# An antibody Fv against a helical face of a plasmid stabilization protein

The site on this plasmid stabilization protein from Roseateles mixes hydrophobic and charged side chains across two helices and a neighbouring strand. A binder has to cover the greasy parts while compensating the polar groups for the water it displaces. The structures and binding outcomes here are all predictions, with no affinity measurement behind them.

Target: MRVHLLPEAEQDLIAIHEYIARHDRRRALAFVLSLRDKIEALSHMPDAHPFIGRGDVRRRLHGRYVILFRLDLARSRVTVQRVLHSAQDLEKLELL

Starting Fv: VH: EVQLLESGGGLVQPGGSLRLSCAASGFDFEVYTMGWVRQAPGKGLEWVSSITGIIIQTYYADSVKGRFTISRDNSKNTLYLQMNSLRAEDTAVYYCAKLWAIKGSFFFDYWGQGTLVTVSS VL: DIQMTQSPSSLSASVGDRVTITCRASQYIRSSLNWYQQKPGKAPKLLIYSASSLQSGVPSRFSGSGSGTDFTLTISSLQPEDFATYYCQQTNTYPWTFGQGTKVEIK

Here is the predicted structure of the unmutated complex.
């Protein structure tokens, strides 16, 4: 399946890099690249990841962060909605 | 310090091709979205194309879609713009720019000096 | 496509004047509005992002306001180095679009 990021998810990844880079630039890069690997791996068995209980949104954990995504089986697409610090504000999010 | 240096501009006939390059340094190039913005002589700014960094996705202005191809080589910290089927209205200074994202917004925080493309018979 | 319309297209002002430039979007863009300064022969320079946030290294005499469709750039006391062309840009929706520019000249 093909992995696609919503603009909000792209913004989330850049913001995560910049948040960590304020204190440790090498750690920031390594972490964001590890997030990329987890996101790209969603092309394989994306339906193995649990729903979050809000419509058809699924999650994958990576450290203290959660990757929120949907499957579009008709288009063979995984759409990454957000990449957020885990558990915080999930109930307040507007997910498409 | 962030530096962006464009090259590959020049004089070309209508229907011709050019490839622009932008050498980047001073930041984690592979993380950031990069873009091309052009400015026709005496005119305003026009966004041309963007390419995301972490997960590669490409976007084009309608005026260049199908003719221009944005790409990047993260191992060389280099952004490219392949311009085919060039037209007189593509005559402009082409700027390479680095994107930043915060608070649900994108903006170009660093720009190169630009490279001139002239499309003329 | 979202059209960005700046007013005025040009203005003349003296050092020390308060200058106000407006930018209107043809559609709702939240606060995804940026302001750039460009001097002749130079690349644009970011001043304001997200409608009202001042870029690092930009003097505090520059400020931005607005949300939705109507936005303003203000220079509280114009300095000699502020004579330039100013552009707004929306990044809410592709294609990203710039206003036509506002030239600020010495009176």
């Amino acid at each position: 399946m093909r992995v696609h990021l919503l603009p909000e998810a792209e913004q989330d990844l850049i913001a995560i890099h910049e948040y960590i880079a304020r204190h440790d630039r090498r750690r920031a890069l390594a972490f964001v690249l590890s997030l990329r690997d987890k996101i790209e791996a969603l092309s394989h068995m994306p339906d193995a990841h649990p729903f979050i209980g809000r419509g058809d949104v699924r999650r994958r954990l990576h450290g203290r962060y959660v990757i929120l995504f949907r499957l579009d089986l008709a288009r063979s697409r995984v759409t990454v909605q957000r990449v957020l610090h885990s558990a915080q504000d999930l109930e307040k999010l507007e997910l498409l | 310090e962030v530096q962006l240096l464009e090259s590959g501009g020049g004089l070309v006939q209508p229907g011709g091709s050019l490839r622009l390059s932008c050498a980047a340094s001073g930041f984690d190039f592979e993380v950031y979205t990069m873009g091309w913005v052009r400015q026709a002589p005496g005119k305003g700014l026009e966004w041309v194309s963007s390419i995301t960094g972490i997960i590669i996705q490409t976007y084009y202005a309608d005026s260049v879609k199908g003719r221009f191809t944005i790409s990047r080589d993260n191992s060389k910290n280099t952004l490219y713009l392949q311009m085919n089927s060039l037209r007189a209205e593509d005559t402009a200074v082409y700027y390479c720019a680095k994107l930043w994202a915060i608070k649900g917004s994108f903006f170009f925080d660093y720009w190169g000096q630009g490279t001139l493309v002239t499309v003329s018979s | 496509d979202i059209q960005m319309t700046q007013s005025p297209s040009s203005l003349s002002a003296s050092v020390g004047d308060r200058v106000t430039i407006t930018c209107r979007a043809s559609q709702y863009i939240r606060s995804s509005l940026n302001w750039y300064q460009q001097k002749p022969g130079k690349a644009p320079k970011l001043l304001i992002y997200s409608a009202s946030s001042l870029q690092s290294g930009v003097p505090s005499r520059f400020s931005g306001s607005g949300s939705g469709t109507d936005f303003t750039l203000t220079i509280s006391s114009l300095q000699p180095e502020d004579f330039a062309t100013y552009y707004c840009q929306q990044t809410n929706t592709y294609p990203w679009t710039f206003g036509q520019g506002t030239k600020v000249e010495i009176k």

Numbering is sequential along each chain and follows no antibody scheme. Antibody residues are marked heavy or light, and unmarked residues belong to the target.

Initially, heavy CDR-H1 lies over H17 and L29, CDR-H2 reaches from L13 and V32 to the strand at L5, and CDR-H3 follows the helix from E10 to E18. Each mutant is built on, and compared with, the baseline, meaning the best design so far.

## 1. Heavy I54L + heavy S105T

This mutant is expected to be a stronger binder and becomes the baseline. Heavy L54 rests against L13, V32 and R36, as isoleucine did, while heavy T105 still only grazes Q11. Heavy D28 gains packing with R25 and heavy I55 with R36, though heavy Y32 loses its packing on E18. Leucine may fit the hydrophobic patch better, but neither mutation is isolated.

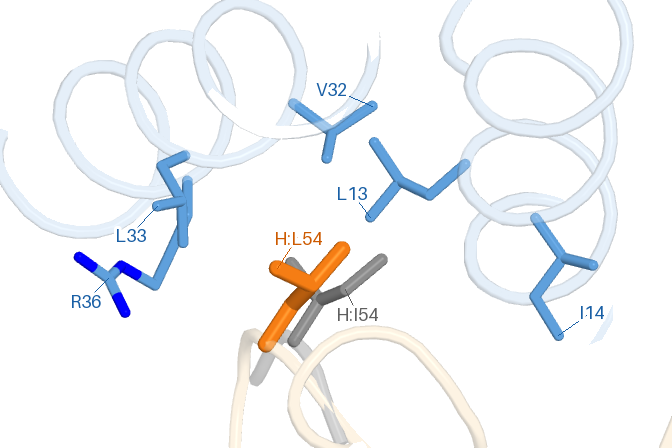
Heavy I54L, with the old side chain gray, the new one orange, and target L13, I14, V32, L33 and R36 blue. Throughout, dashed lines are the polar contacts of just the one model drawn; some don't hold up in repeat predictions, and the text doesn't count them.

## 2. Heavy T52S

Predicted binding is about the same, so the baseline stands. Threonine packs against E10, whereas serine only brushes it, suggesting that the methyl group contributes little here.

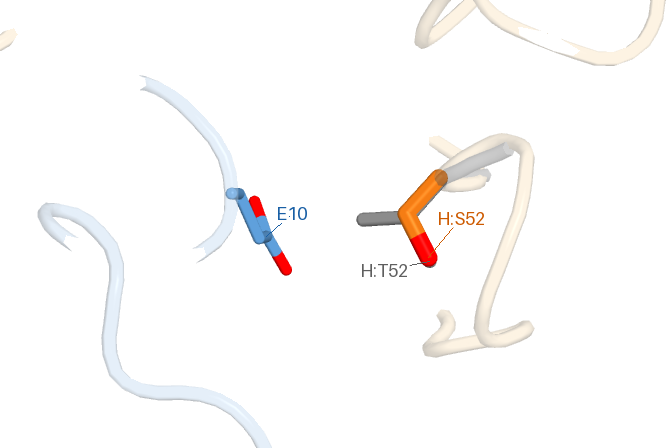
Heavy T52S beside target E10.

## 3. Heavy D28Y

The mutation is expected to reduce affinity and is dropped. Tyrosine still lies against R25 and L29, but gives up the aspartate's salt bridge to R25 and its hydrogen bond and packing with H17. The ring apparently offers too little in exchange.

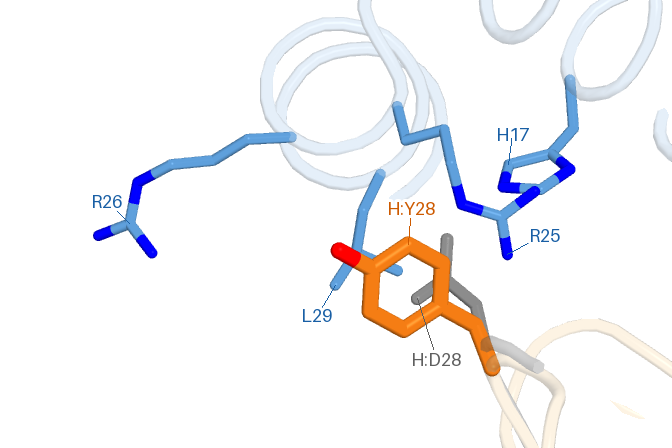
Heavy D28Y among target H17, R25, R26 and L29.

## 4. Heavy D28P + heavy Q57N + heavy W100N

The combination is a better predicted binder and is carried forward. Heavy P28 sits against H17 and L29 without the aspartate's polar bonds, so those are dispensable in this setting. Heavy N57 keeps the hydrogen bond to the L5 backbone and trades packing on L5 for a hydrogen bond to H4. Heavy N100 hydrogen-bonds to E18, which tryptophan only leaned against.

Elsewhere, heavy E30 leaves L29 and forms a salt bridge with R36, heavy V31 reaches V32, and heavy Y32 regains its E18 packing. Short amides plausibly suit these polar partners, though the credit belongs to the set.

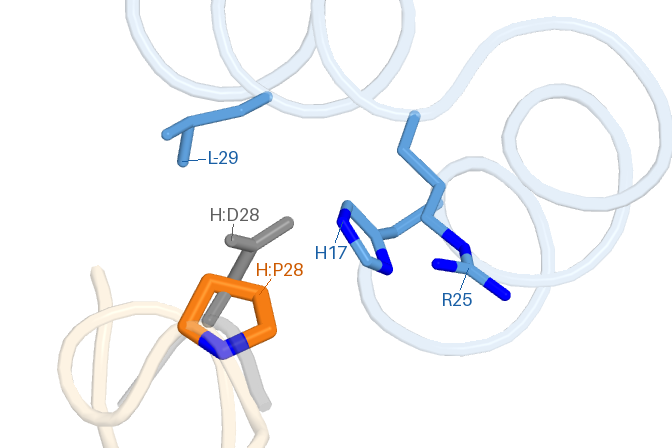
Heavy D28P with target H17, R25 and L29.

## 5. Light S32A

Expected affinity is essentially unchanged, and serine stays. Neither side chain makes lasting contact with the target.

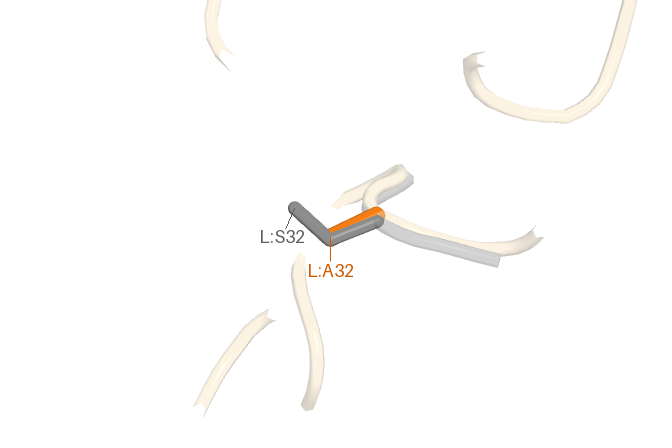
Light S32A, with no target residue near enough to draw.

## 6. Heavy T33R + heavy A101S + light Y94P

Predicted binding is weaker, and the baseline holds. Heavy R33 replaces a hydrogen bond to E10 with a salt bridge, and heavy S101 gains a hydrogen bond to Q11 but leaves I14. Light P94 loses the tyrosine's contact with P7, and heavy N57 releases the L5 backbone. The new polar pairings seem not to repay these losses.

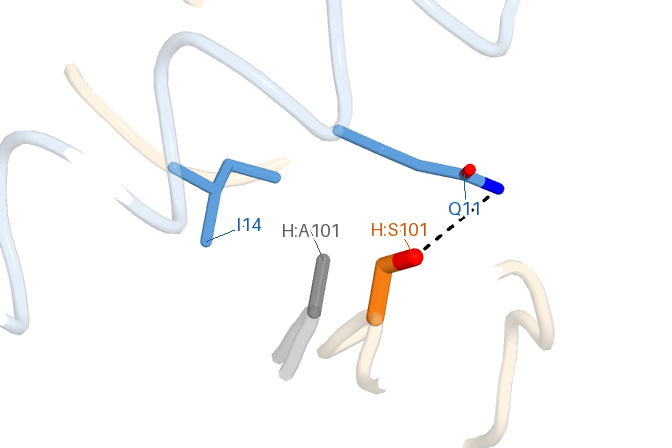
Heavy A101S next to target Q11 and I14.

## 7. Heavy N100Y + light Y94E

This pair makes a far poorer predicted binder and is discarded. Heavy Y100 touches I14 and E18 but lacks the hydrogen bond to E18, while light E94 abandons P7. The R36 salt bridge and the L5 backbone hydrogen bond also disappear, so the disturbance appears to spread beyond the mutated positions.

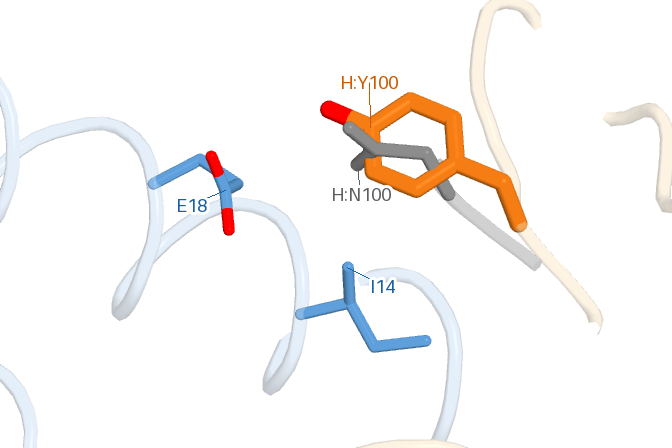
Heavy N100Y with target I14 and E18.

## 8. Heavy Y32L + heavy Y59L + heavy F106R

Together these are expected to reduce affinity sharply, and none is kept. Heavy L32 retains I14 but has no hydroxyl to bond with H17 and E18. Heavy L59 loses a glancing contact with L5 and P7. Heavy R106 gives up aromatic packing on E10 and Q11 for an E10 salt bridge and a hydrogen bond to the L5 backbone. The pose shifts too, which makes blame hard to assign.

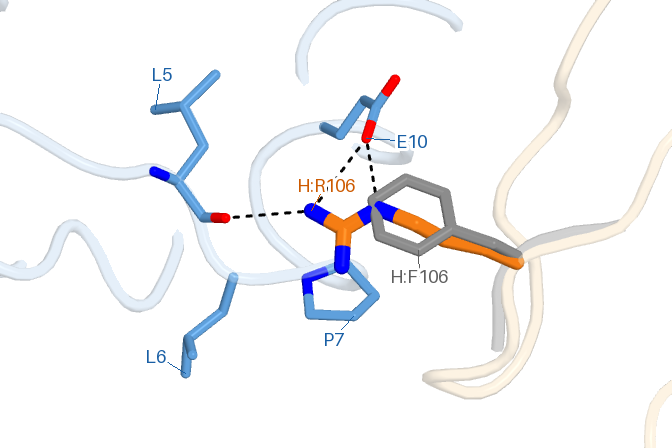
Heavy F106R near target L5, L6, P7 and E10, with the old binder laid onto the new pose.

## 9. Heavy T33I + heavy A101M + heavy F106H

The mutant is expected to be a much weaker binder and is set aside. Heavy I33 cannot make threonine's hydrogen bond to E10. Heavy M101 keeps Q11 but contacts E10 in place of I14, and heavy H106 merely skims E10, where phenylalanine covered P7, E10 and Q11. Poorer coverage of this helix is a likely cause.

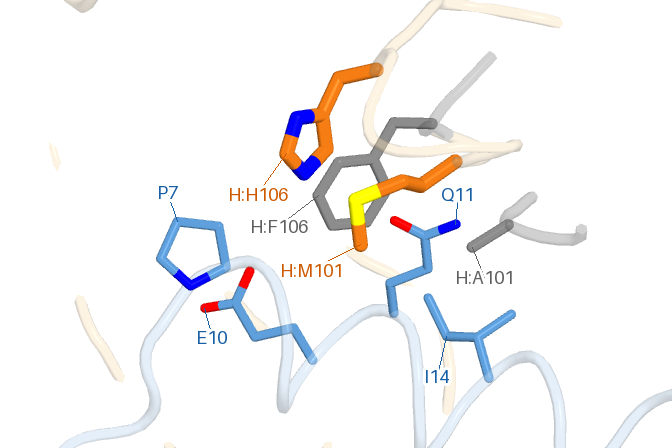
Heavy A101M + heavy F106H beside target P7, E10, Q11 and I14.

## 10. Heavy I55V

Predicted binding hardly moves, and the baseline keeps isoleucine. Valine holds on to L5 but no longer reaches R36, I39 or E40, which suggests that those contacts add little.

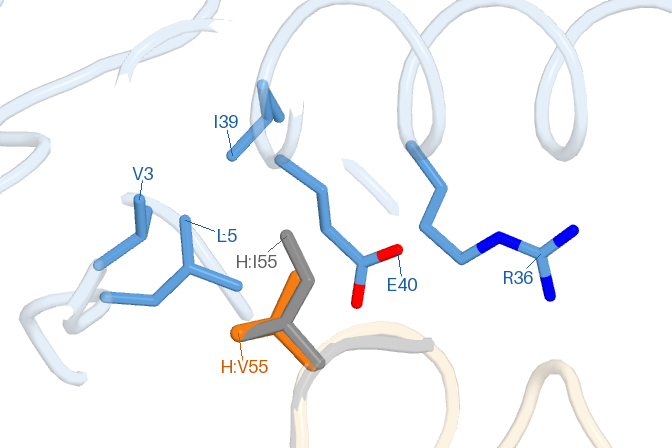
Heavy I55V among target V3, L5, R36, I39 and E40.

## 11. Heavy Y32I + heavy T33I + heavy G104T

Predicted binding is far weaker, so the baseline is retained. Heavy I32 loses all of tyrosine's interactions with I14, H17 and E18. Heavy I33 touches E10 without a hydrogen bond, and heavy T104 loses glycine's faint contact with Q11. As in mutant 8, removing heavy Y32 is a plausible cause, but other mutations again accompany it.

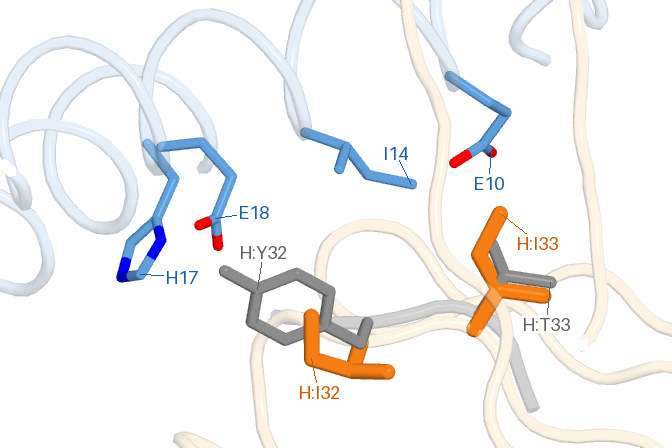
Heavy Y32I + heavy T33I with target E10, I14, H17 and E18.

## 12. Heavy I55V + heavy N57F + heavy G104T

The result is a poorer predicted binder and is not adopted. The Fv docks differently: heavy V55 ends up just within reach of H17, heavy F57 lies on E10 and I14, and heavy T104 meets I16, Y65 and L84. Valine alone was neutral, so suspicion falls on losing asparagine's hydrogen bonds to the strand or glycine's flexibility.

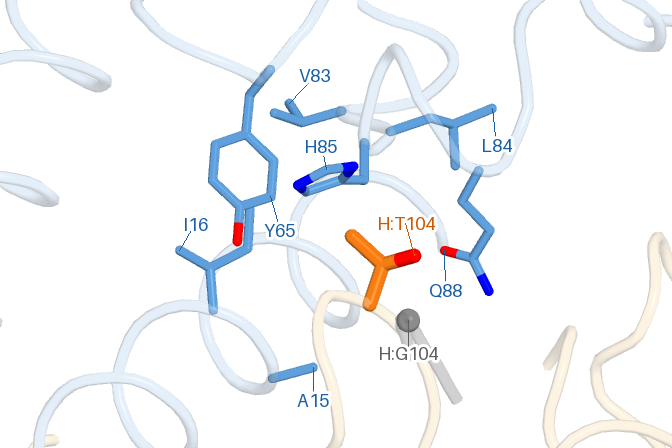
Heavy G104T near target I16, Y65 and L84, with the old binder laid onto the new pose.

## 13. Heavy N100H

This single mutation is expected to reduce affinity greatly, and asparagine stays. Histidine still contacts E18 but makes no hydrogen bond to it, and heavy V31 slips off V32. The ring probably cannot place a donor where the compact amide does.

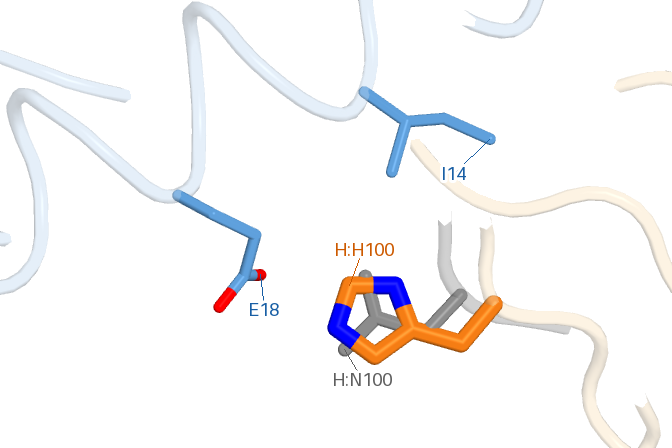
Heavy N100H beside target I14 and E18.

## 14. Heavy N100R

Arginine gives a far poorer predicted binder, leaving the baseline in place. It forms a salt bridge with E18, but heavy P28 lifts off H17 and L29, and heavy E30 loses R36. Accommodating the long side chain may unseat CDR-H1, at a cost the charge pair does not recover.

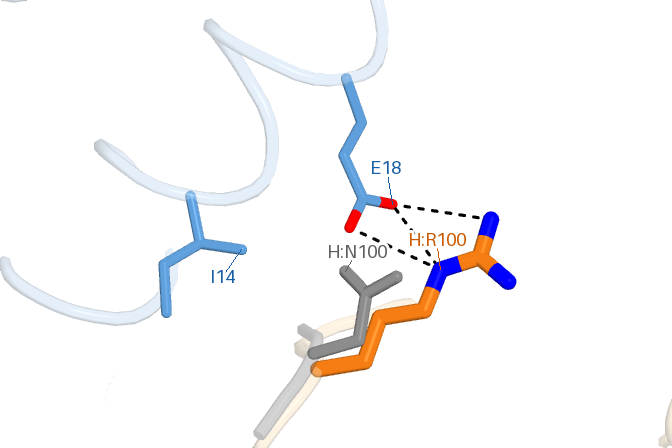
Heavy N100R with target I14 and E18.

## 15. Heavy T52S

On the current baseline, this mutation is expected to enhance affinity and is kept. Serine maintains the packing on E10, which gains hydrogen bonds from heavy N57 and heavy Y59 while losing the one from heavy T33. The same mutation was neutral in mutant 2, so its benefit seems to depend on the mutations adopted since, perhaps heavy Q57N.

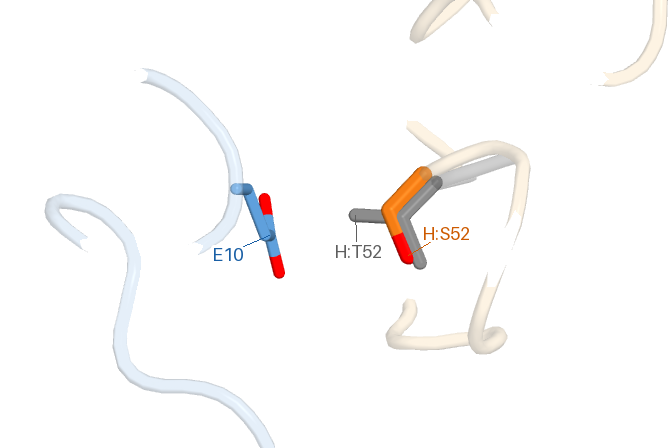
Heavy T52S next to target E10.

## What this target wants from a binder

Mutant 15 is the best design, with predicted binding far stronger than at the start. It carries heavy D28P + heavy T52S + heavy I54L + heavy Q57N + heavy W100N + heavy S105T.

Final Fv: VH: EVQLLESGGGLVQPGGSLRLSCAASGFPFEVYTMGWVRQAPGKGLEWVSSISGLIINTYYADSVKGRFTISRDNSKNTLYLQMNSLRAEDTAVYYCAKLNAIKGTFFFDYWGQGTLVTVSS VL: DIQMTQSPSSLSASVGDRVTITCRASQYIRSSLNWYQQKPGKAPKLLIYSASSLQSGVPSRFSGSGSGTDFTLTISSLQPEDFATYYCQQTNTYPWTFGQGTKVEIK

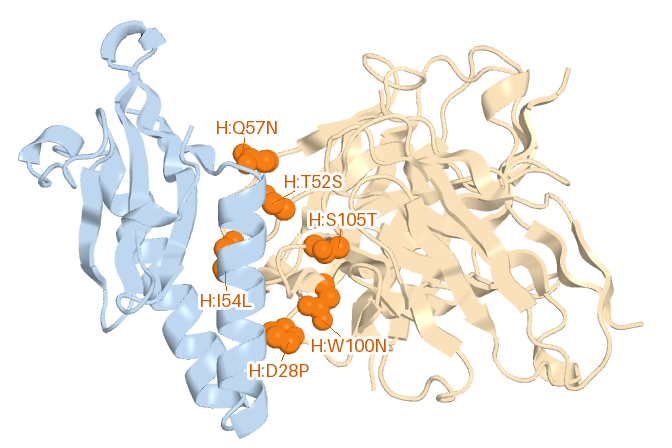
The final complex, with the target pale blue, the binder pale orange and the mutated side chains as orange spheres.

The predictions favor an interface carried by the heavy chain, with neutral hydrogen-bond donors facing E10 and E18. The clearest case is heavy N100 at E18, where histidine and arginine each fare much worse. Heavy Y32 spans I14, H17 and E18, while a small heavy S52 sits by E10 alongside heavy N57 and heavy Y59. Heavy N57 also holds the L5 backbone.

Around these, the favored designs supply nonpolar contact: heavy P28 on H17 and L29, heavy L54 on L13 and V32, heavy I55 or a valine on L5, heavy A101 on I14, heavy F106 over E10 and Q11, and light Y94 on P7. Heavy E30 adds a salt bridge to R36. Most of these preferences are tentative, because they rest on contacts or combined mutations.

The predictions argue against bulky replacements for heavy N100, tyrosine at heavy position 28, and stripping aromatics from the interface. They also discourage adding arginine simply to match charge, since every mutant that did so formed its salt bridge and still had weaker predicted binding.